Scientist: The target is a CheW-like domain-containing protein from Chromatiaceae, with this sequence: MSRCSGWLLTFAGDAQAVIGQRELLHLVHRSETHQVPCAPPYCRRVLLWEQGVLPVFDVGVWADPSAQGIADPIVAVVGFQSADGASSHEFGGLLLASAPQRIDVDDAWACELPSALQSWRRISCACFERDERPLPVLDLQRLFN

The starting minibinder is: SGSFTPEERARIEEQRQTLLAAIYREERRDPSYAELAEAVRRMSLERARQLYGIMERLKARGR

Predicted starting complex, target first:
């Protein structure tokens, strides 16, 4: 039985997912982002971070374009390993409806991604059931690349 | 890495200029966009490719 610590993230429309404990690097307020017109609705913001420009991905709007907007959003700055191995880390932003919550997940809770969440397969590497709710585990490399 | 072909380099630079044009338009109404424009101008080709790749891939997904 394997247990891991992670962060439970809540997005627009009450969509939820999990990332690894070490993947969350920083939280910033939405006011520190810039809107870029002509970008897709789920990625309309960018963030200046350590002399770089990060896309800010709105998973809730991506999953459901009719999702209700977030009144006072937070941006999670996340870090993950590059797919090509040429660089050690990549970064991105996730638009959150509320502060991340610490969560433990256990291999014993693994479940299949339900049909209602089939679109999430492209951005998920696992799914766990907790309190009768399926929680996808995001594959950040796949989401941002 | 320094493995970009001339065609890849040209495409990335074209995408950079398209983004900069949008940012310059926003700067006319909000001067804080000047810092964003500078950051986009200074991005390495590698960072620029990653940023524009996510935006293009997500556009196709959102259709």
């Amino acid at each position: 039985m394997s247990r891991c610590s992670g962060w439970l993230l809540t997005f627009a429309g009450d969509a939820q997912a999990v990332i690894g404990q070490r993947e969350l690097l920083h939280l910033v307020h939405r006011s520190e982002t810039h809107q870029v017109p002509c970008a897709p609705p789920y990625c309309r913001r960018v963030l200046l971070w350590e002399q770089g420009v990060l896309p800010v991905f709105d998973v809730g709007v991506w999953a459901d374009p009719s999702a209700q907007g977030i009144a006072d959003p937070i941006v999670a700055v996340v870090g993950f390993q590059s797919a090509d191995g040429a660089s050690s880390h990549e970064f991105g932003g996730l638009l959150l409806a509320s502060a991340p919550q610490r969560i433990d997940v256990d291999d014993a809770w693994a479940c299949e991604l339900p049909s209602a969440l089939q679109s999430w397969r492209r951005i998920s590497c696992a799914c766990f059931e907790r309190d009768e709710r399926p929680l996808p585990v995001l594959d950040l490399q796949r989401l941002f690349n | 890495s320094g493995s970009f072909t001339p065609e890849e380099r040209a495409r990335i630079e074209e995408q950079r200029q398209t983004l900069l044009a949008a940012i310059y338009r926003e700067e006319r109404r909000d001067p804080s966009y000047a810092e964003l424009a500078e950051a986009v101008r200074r991005m390495s080709l590698e960072r620029a490719r990653q940023l524009y790749g996510i935006m293009e891939r997500l556009k196709a997904r959102g259709r």

Colleague: All structures and binding effects here are computed, not measured.

Scientist: Round 1 makes A22F, L58Y and G62R. Only L58 had steady contacts, with target Y42 and F57. What happens?

Colleague: The trio is predicted to be beneficial and becomes the reference. F22 rests on target V36 and P37. Y58 keeps leucine's contacts, adds target W62, R122 and I123, and hydrogen-bonds to the L143 backbone, while binder R62 only grazes the surface. The two rings plausibly bury more surface, though no mutation is tested alone.

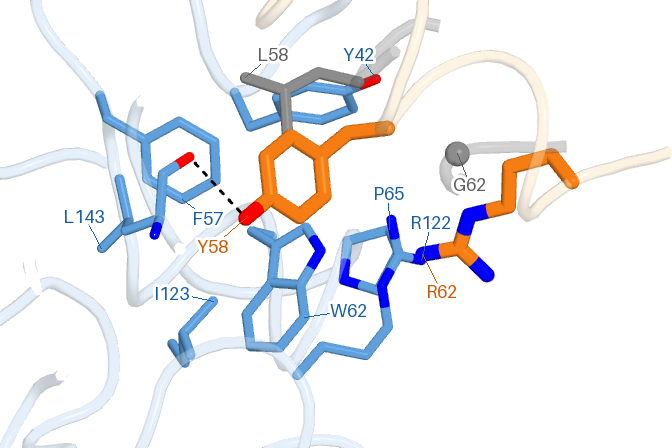
L58Y and G62R near target Y42, F57, W62 and L143, with old side chains gray, new ones orange and target residues blue. The close-ups each come from a single predicted structure, whose polar contacts are dashed; some don't hold up in repeat predictions, and the text doesn't count them.

Scientist: Round 2 pairs L36S with R57L. L36 sat against target H34, V46, L48 and V53, and R57 hydrogen-bonded to the backbone of target N145.

Colleague: By the model, this variant is far less likely to bind, and it has no reliable pose. Serine is too small and polar to fill a greasy patch, and leucine's side chain cannot hydrogen-bond. Either could be responsible.

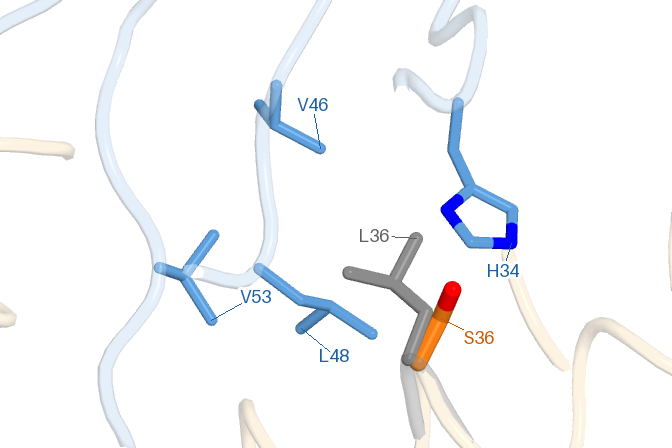
L36S laid onto the earlier pose, beside target H34, V46, L48 and V53.

Scientist: Round 3 is K59L alone. The lysine lay on target P40, and its backbone hydrogen-bonded to Y42.

Colleague: The modelled interaction gets weaker. Leucine still touches P40, but the Y42 bond goes. Since any residue has a backbone, the cause may be a small change in how the helix sits.

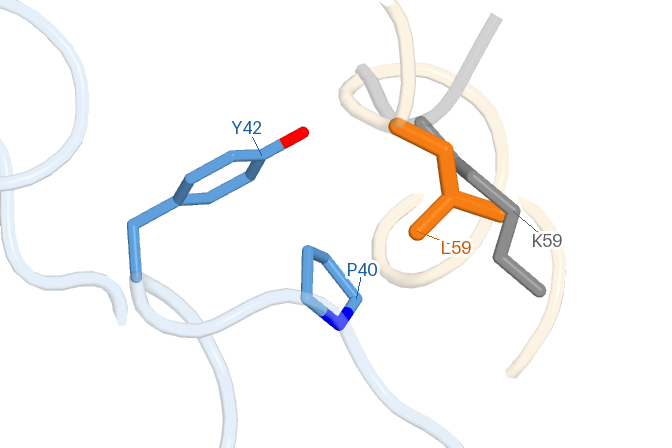
K59L with target P40 and Y42.

Scientist: Round 4 combines Q50E and Y58R. Q50 brushed target E90, and Y58 had its broad contacts around Y42, F57 and W62. How does that fare?

Colleague: It is predicted to be deleterious. E50 puts a negative charge beside E90. R58 keeps Y42, F57 and the L143 bond but loses W62, R122 and I123, and the pose shifts. Repulsion and reduced packing could both contribute.

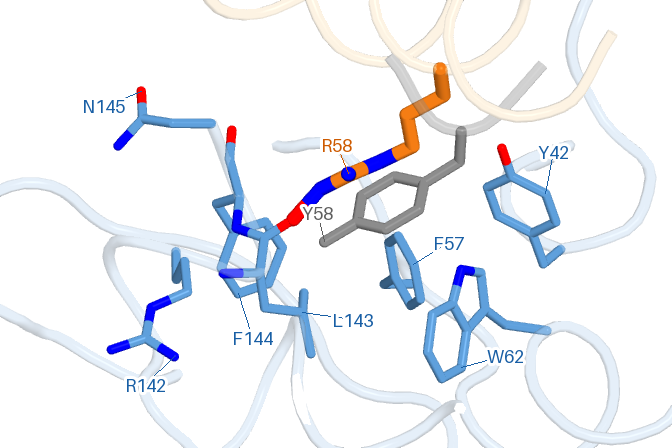
Y58R among target Y42, F57, W62 and L143.

Scientist: Round 5 brings F4L, M55Y and Y58L. F4 had no steady contact, M55 touched target A39, and Y58 spanned the pocket around F57.

Colleague: Binding becomes less likely, by the model. L4 stays out of contact, and Y55 adds target P40. L58 holds Y42, F57 and W62 but gives up R122, I123 and both hydrogen bonds, which may outweigh any gain at 55.

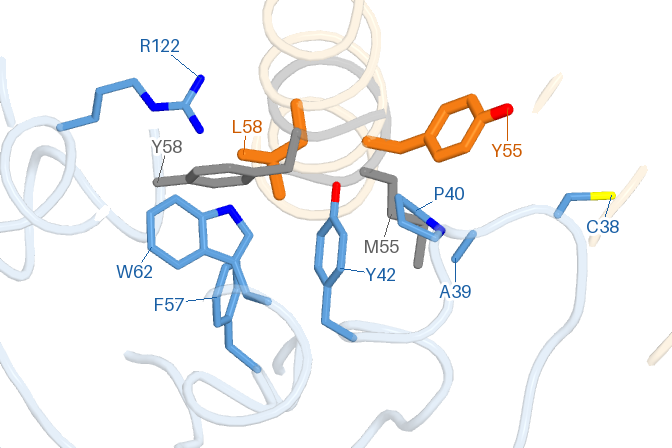
M55Y and Y58L near target A39, P40, Y42 and F57.

Scientist: Round 6 is G2L, S32D and R57E. G2 made no steady contact, S32's backbone bonded to target H34, and R57 bonded to target N145.

Colleague: The predicted effect is strongly deleterious, with no convincing pose. Both variants that replace R57 have now lost their pose, which suggests it matters, but each carries other mutations.

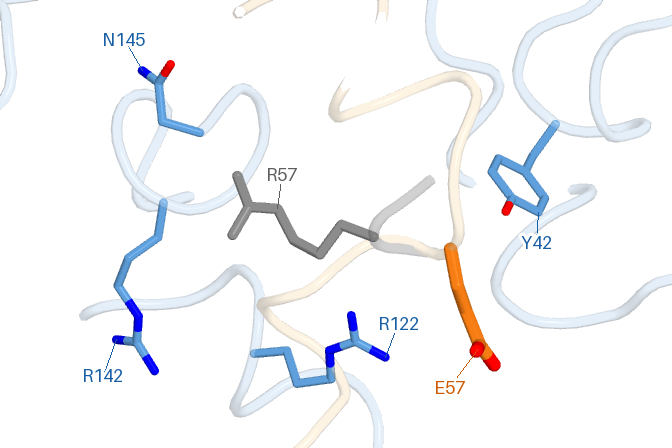
R57E laid onto the earlier pose, near target R122, R142 and N145.

Scientist: Round 7 takes E35P with Y58L. E35 leaned on target L48, and Y58 filled the same pocket as before.

Colleague: The modelled interaction weakens. P35 hardly reaches L48, L58 keeps only Y42 and F57, and binder I54 loses target F57 and L143. Thinner packing is a likely cause, and proline may also disturb the second helix.

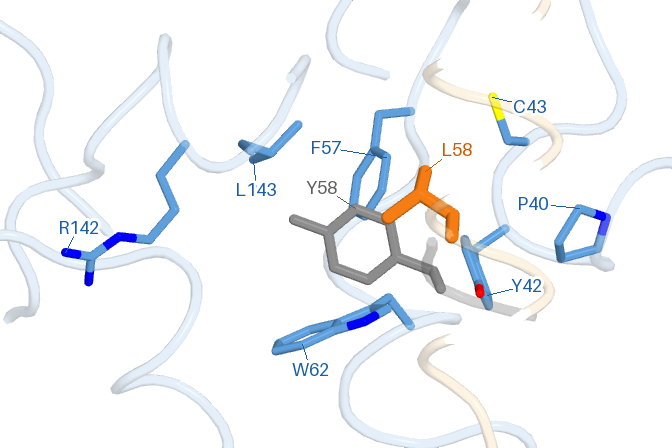
Y58L with target Y42, F57, W62 and L143.

Scientist: Round 8 tries M55Y by itself, replacing the methionine on target A39.

Colleague: This one is more likely to bind, by the model, and becomes the reference. Y55 covers target A39, P40 and C43, and its backbone bonds to Y42. The broad ring seems to fit this loop better than methionine does. That points to the companion mutations for round 5's loss.

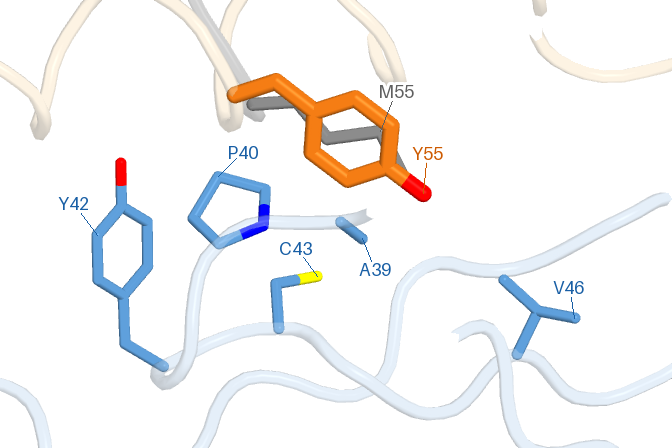
M55Y against target A39, P40, Y42 and C43.

Scientist: Round 9 puts K59L into this new reference, where K59 has only its backbone bond to target Y42.

Colleague: The modelled interaction gets much weaker. L59 finds no steady partner, and binder Y58 loses target I123. In this pose, leucine apparently gains no packing to offset the lost bond.

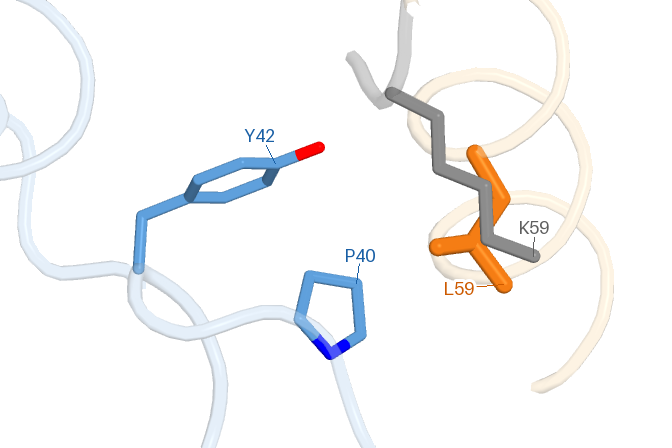
K59L near target P40 and Y42.

Scientist: Round 10 isolates E35P. Again, the glutamate rested on target L48.

Colleague: It is predicted to be deleterious. Proline only skims L48, and binder M43 leaves target V53, although binder L19 picks up target V36. The second helix may sit less snugly.

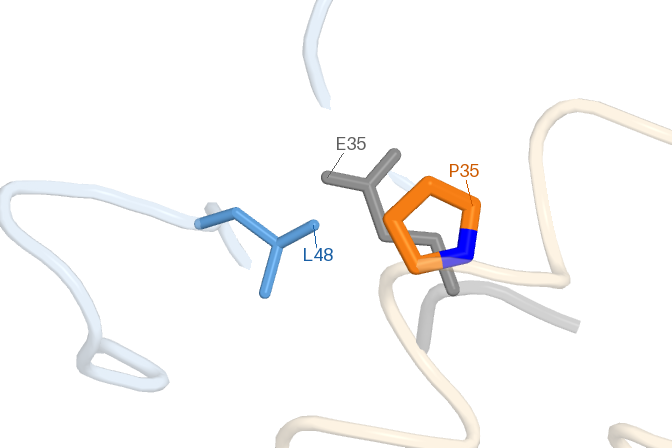
E35P beside target L48.

Scientist: Round 11 joins Y52F to Y58L. Y52 had no steady contact, while Y58 touched target Y42, F57, W62, R122, I123 and L143. What is the prediction?

Colleague: The modelled interaction gets stronger, and both are carried forward in the reference. The pose shifts, placing L58 on target P40, C43 and F57. Binder L19, A39 and L51 gain target V36, L48 and V53, respectively. F52 still has no steady contact. The smaller leucine may let the binder reseat, but round 5 also had Y55 with L58, so F52 could matter indirectly.

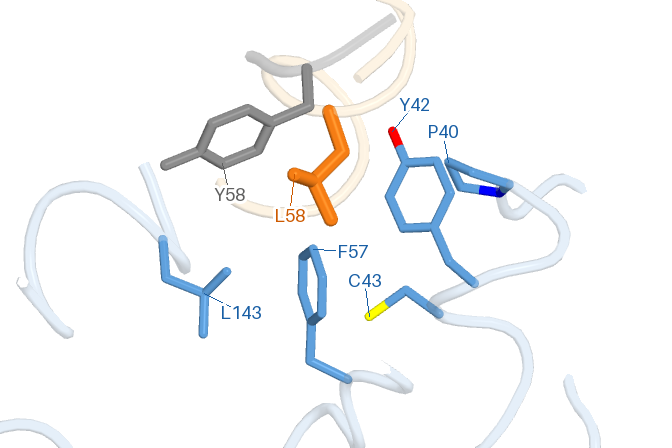
Y58L with the old binder laid onto the new pose, near target P40, C43 and F57.

Scientist: Round 12 tests E35P in the shifted pose, with E35 still on target L48.

Colleague: By the model, binding is far less likely. P35 makes only glancing contact, binder A39 loses L48 too, and binder R61 stops packing against target R122. Weakened cover of L48 could explain part of the drop.

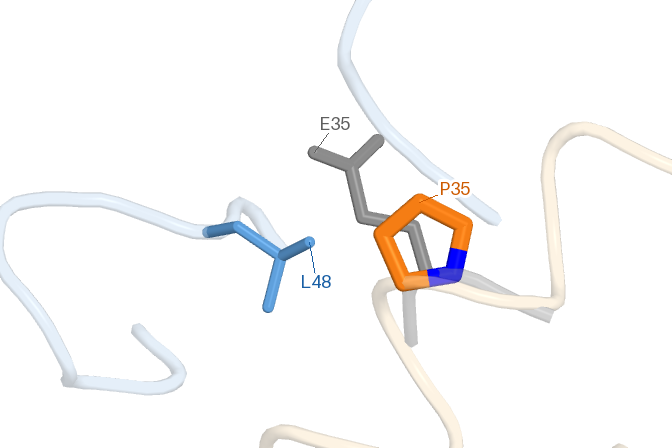
E35P with target L48.

Scientist: Round 13 is Y33L. The tyrosine lay against target H34 and hydrogen-bonded to the Q35 backbone.

Colleague: That is predicted to be strongly deleterious. Leucine scarcely touches Q35. Binder S32 loses a bond to H34, and binder L36 comes off target V46 and V53. Despite gains elsewhere, this suggests that tyrosine's ring and hydrogen bond position the whole second helix.

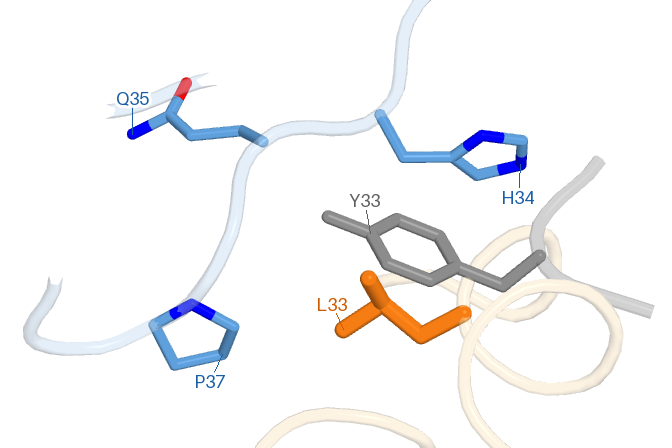
Y33L near target H34, Q35 and P37.

Scientist: Round 14 returns to K59L. In the current reference, the lysine rests on target P40.

Colleague: Here it is predicted to be beneficial, and it enters the reference. L59 spreads over target C38, A39 and P40. Binder Y55 gains target P40, P55 and a bond to the R45 backbone. Unlike in rounds 3 and 9, there is no Y42 bond to lose, and the shifted pose seems to bring leucine within reach of more nonpolar surface.

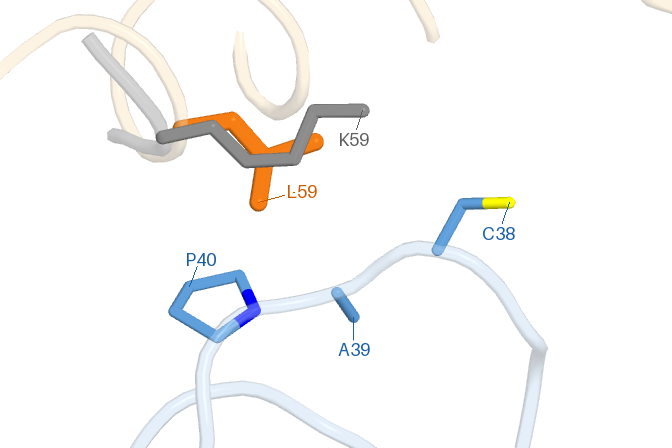
K59L against target C38, A39 and P40.

Scientist: Round 15 makes L19A and Y55L. L19 covered target V36 and P37. Y55 touched target A39, P40, C43, V46 and P55, and bonded to the C43 and R45 backbones.

Colleague: The modelled interaction is far weaker, and no dependable pose emerges. Shrinking two packing residues at once probably removes too much, though their shares cannot be separated.

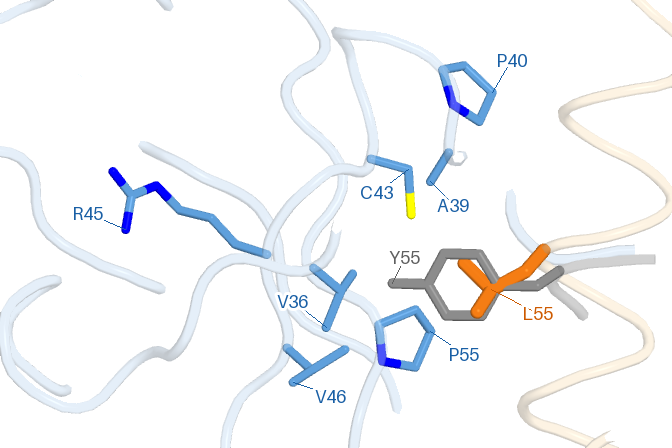
Y55L with target A39, P40, C43, R45, V46 and P55.

Scientist: Round 16 is Y55A, R61K and R63K. Y55 had that same network. R61 touched target R122 and N145 and bonded to the R142 and L143 backbones, while R63 packed and bonded with target W62.

Colleague: The set is predicted to be deleterious. In a shifted pose, A55 retains P40 and C43 and gains a backbone bond to Y42. K61 bonds to R142 and N145, and K63 leaves W62, just brushing target R121. The missing ring and the lost W62 contacts are both plausible causes.

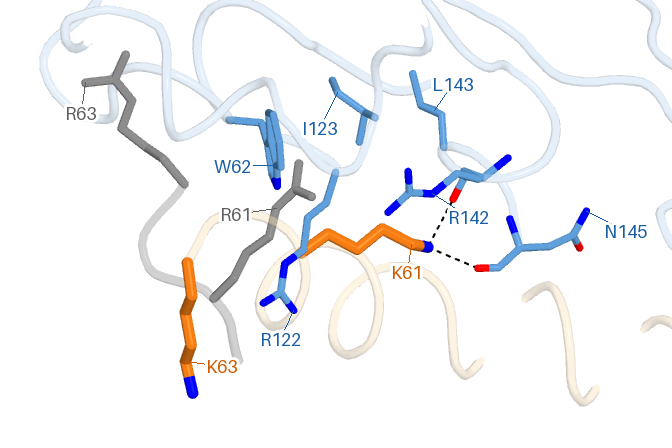
R61K and R63K with the old binder laid onto the new pose, near target W62, R122, R142 and N145.

Scientist: Round 17 is E35P on the present reference, where E35 only grazes target L48.

Colleague: It is predicted to be neutral, so the reference stands. Proline grazes L48 as well. The earlier penalties may therefore reflect lost packing more than helix strain, since here there is little packing to lose.

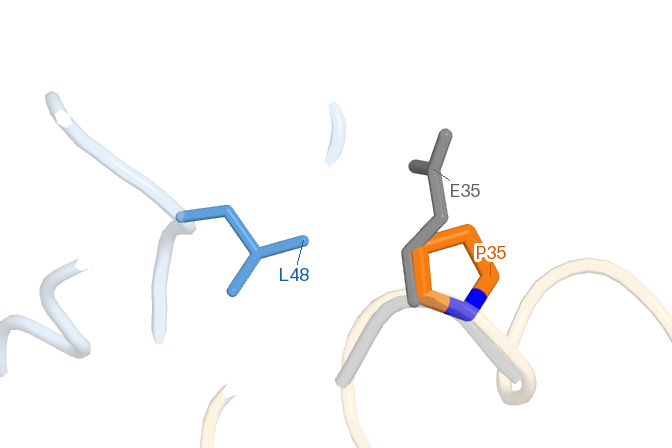
E35P next to target L48.

Scientist: Round 18 is R61M. The arginine bonded to the target's R142 and L143 backbones and touched N145 and the like-charged R122.

Colleague: The model makes this much less likely to bind. Methionine packs against target R122, I123 and R142 but makes neither hydrogen bond. The pose shifts, and binder Y55 loses target R45, V46 and P55. Those bonds appear to be worth more than relief from charge repulsion.

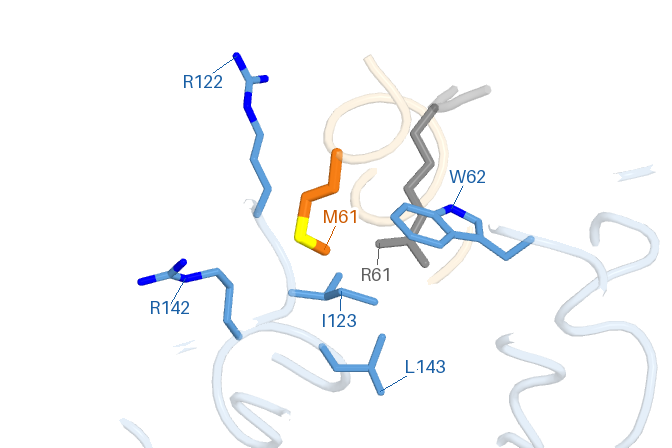
R61M with the old binder laid onto the new pose, near target R122, I123, R142 and L143.

Scientist: Which design comes out best overall?

Colleague: The one from round 14, with a confidently modelled interface and far stronger predicted binding than the start. It carries A22F, Y52F, M55Y, K59L and G62R, with position 58 back to leucine: SGSFTPEERARIEEQRQTLLAFIYREERRDPSYAELAEAVRRMSLERARQLFGIYERLLARRR

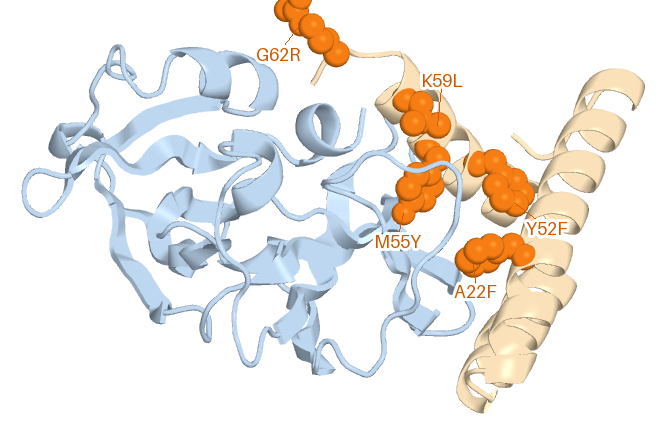
The final complex, with the target pale blue, the binder pale orange and side chains that differ from the start as orange spheres.

Scientist: So what does this target want from a binder?

Colleague: The predictions favor nonpolar packing held in place by hydrogen bonds to the target's backbone. Binder L19 and F22 cover target V36 and P37, and binder L36 covers target H34, V46 and V53, though these were changed only in combinations. The clearest preferences are tyrosine at 33 for target H34 and Q35, tyrosine at 55 for the target's A39 to V46 stretch, and arginine at 61 for the target's R142 and L143 backbones. R57, bonded to target N145, also looks worth keeping. Leucines at 58 and 59 suit the loop around target P40, but were favored only with the shifted pose.

The predictions argue against shrinking the main packing residues, replacing those hydrogen-bonding side chains with purely nonpolar ones, and using proline at 35 while that position packs against target L48. More tentatively, they disfavor an acid next to target E90.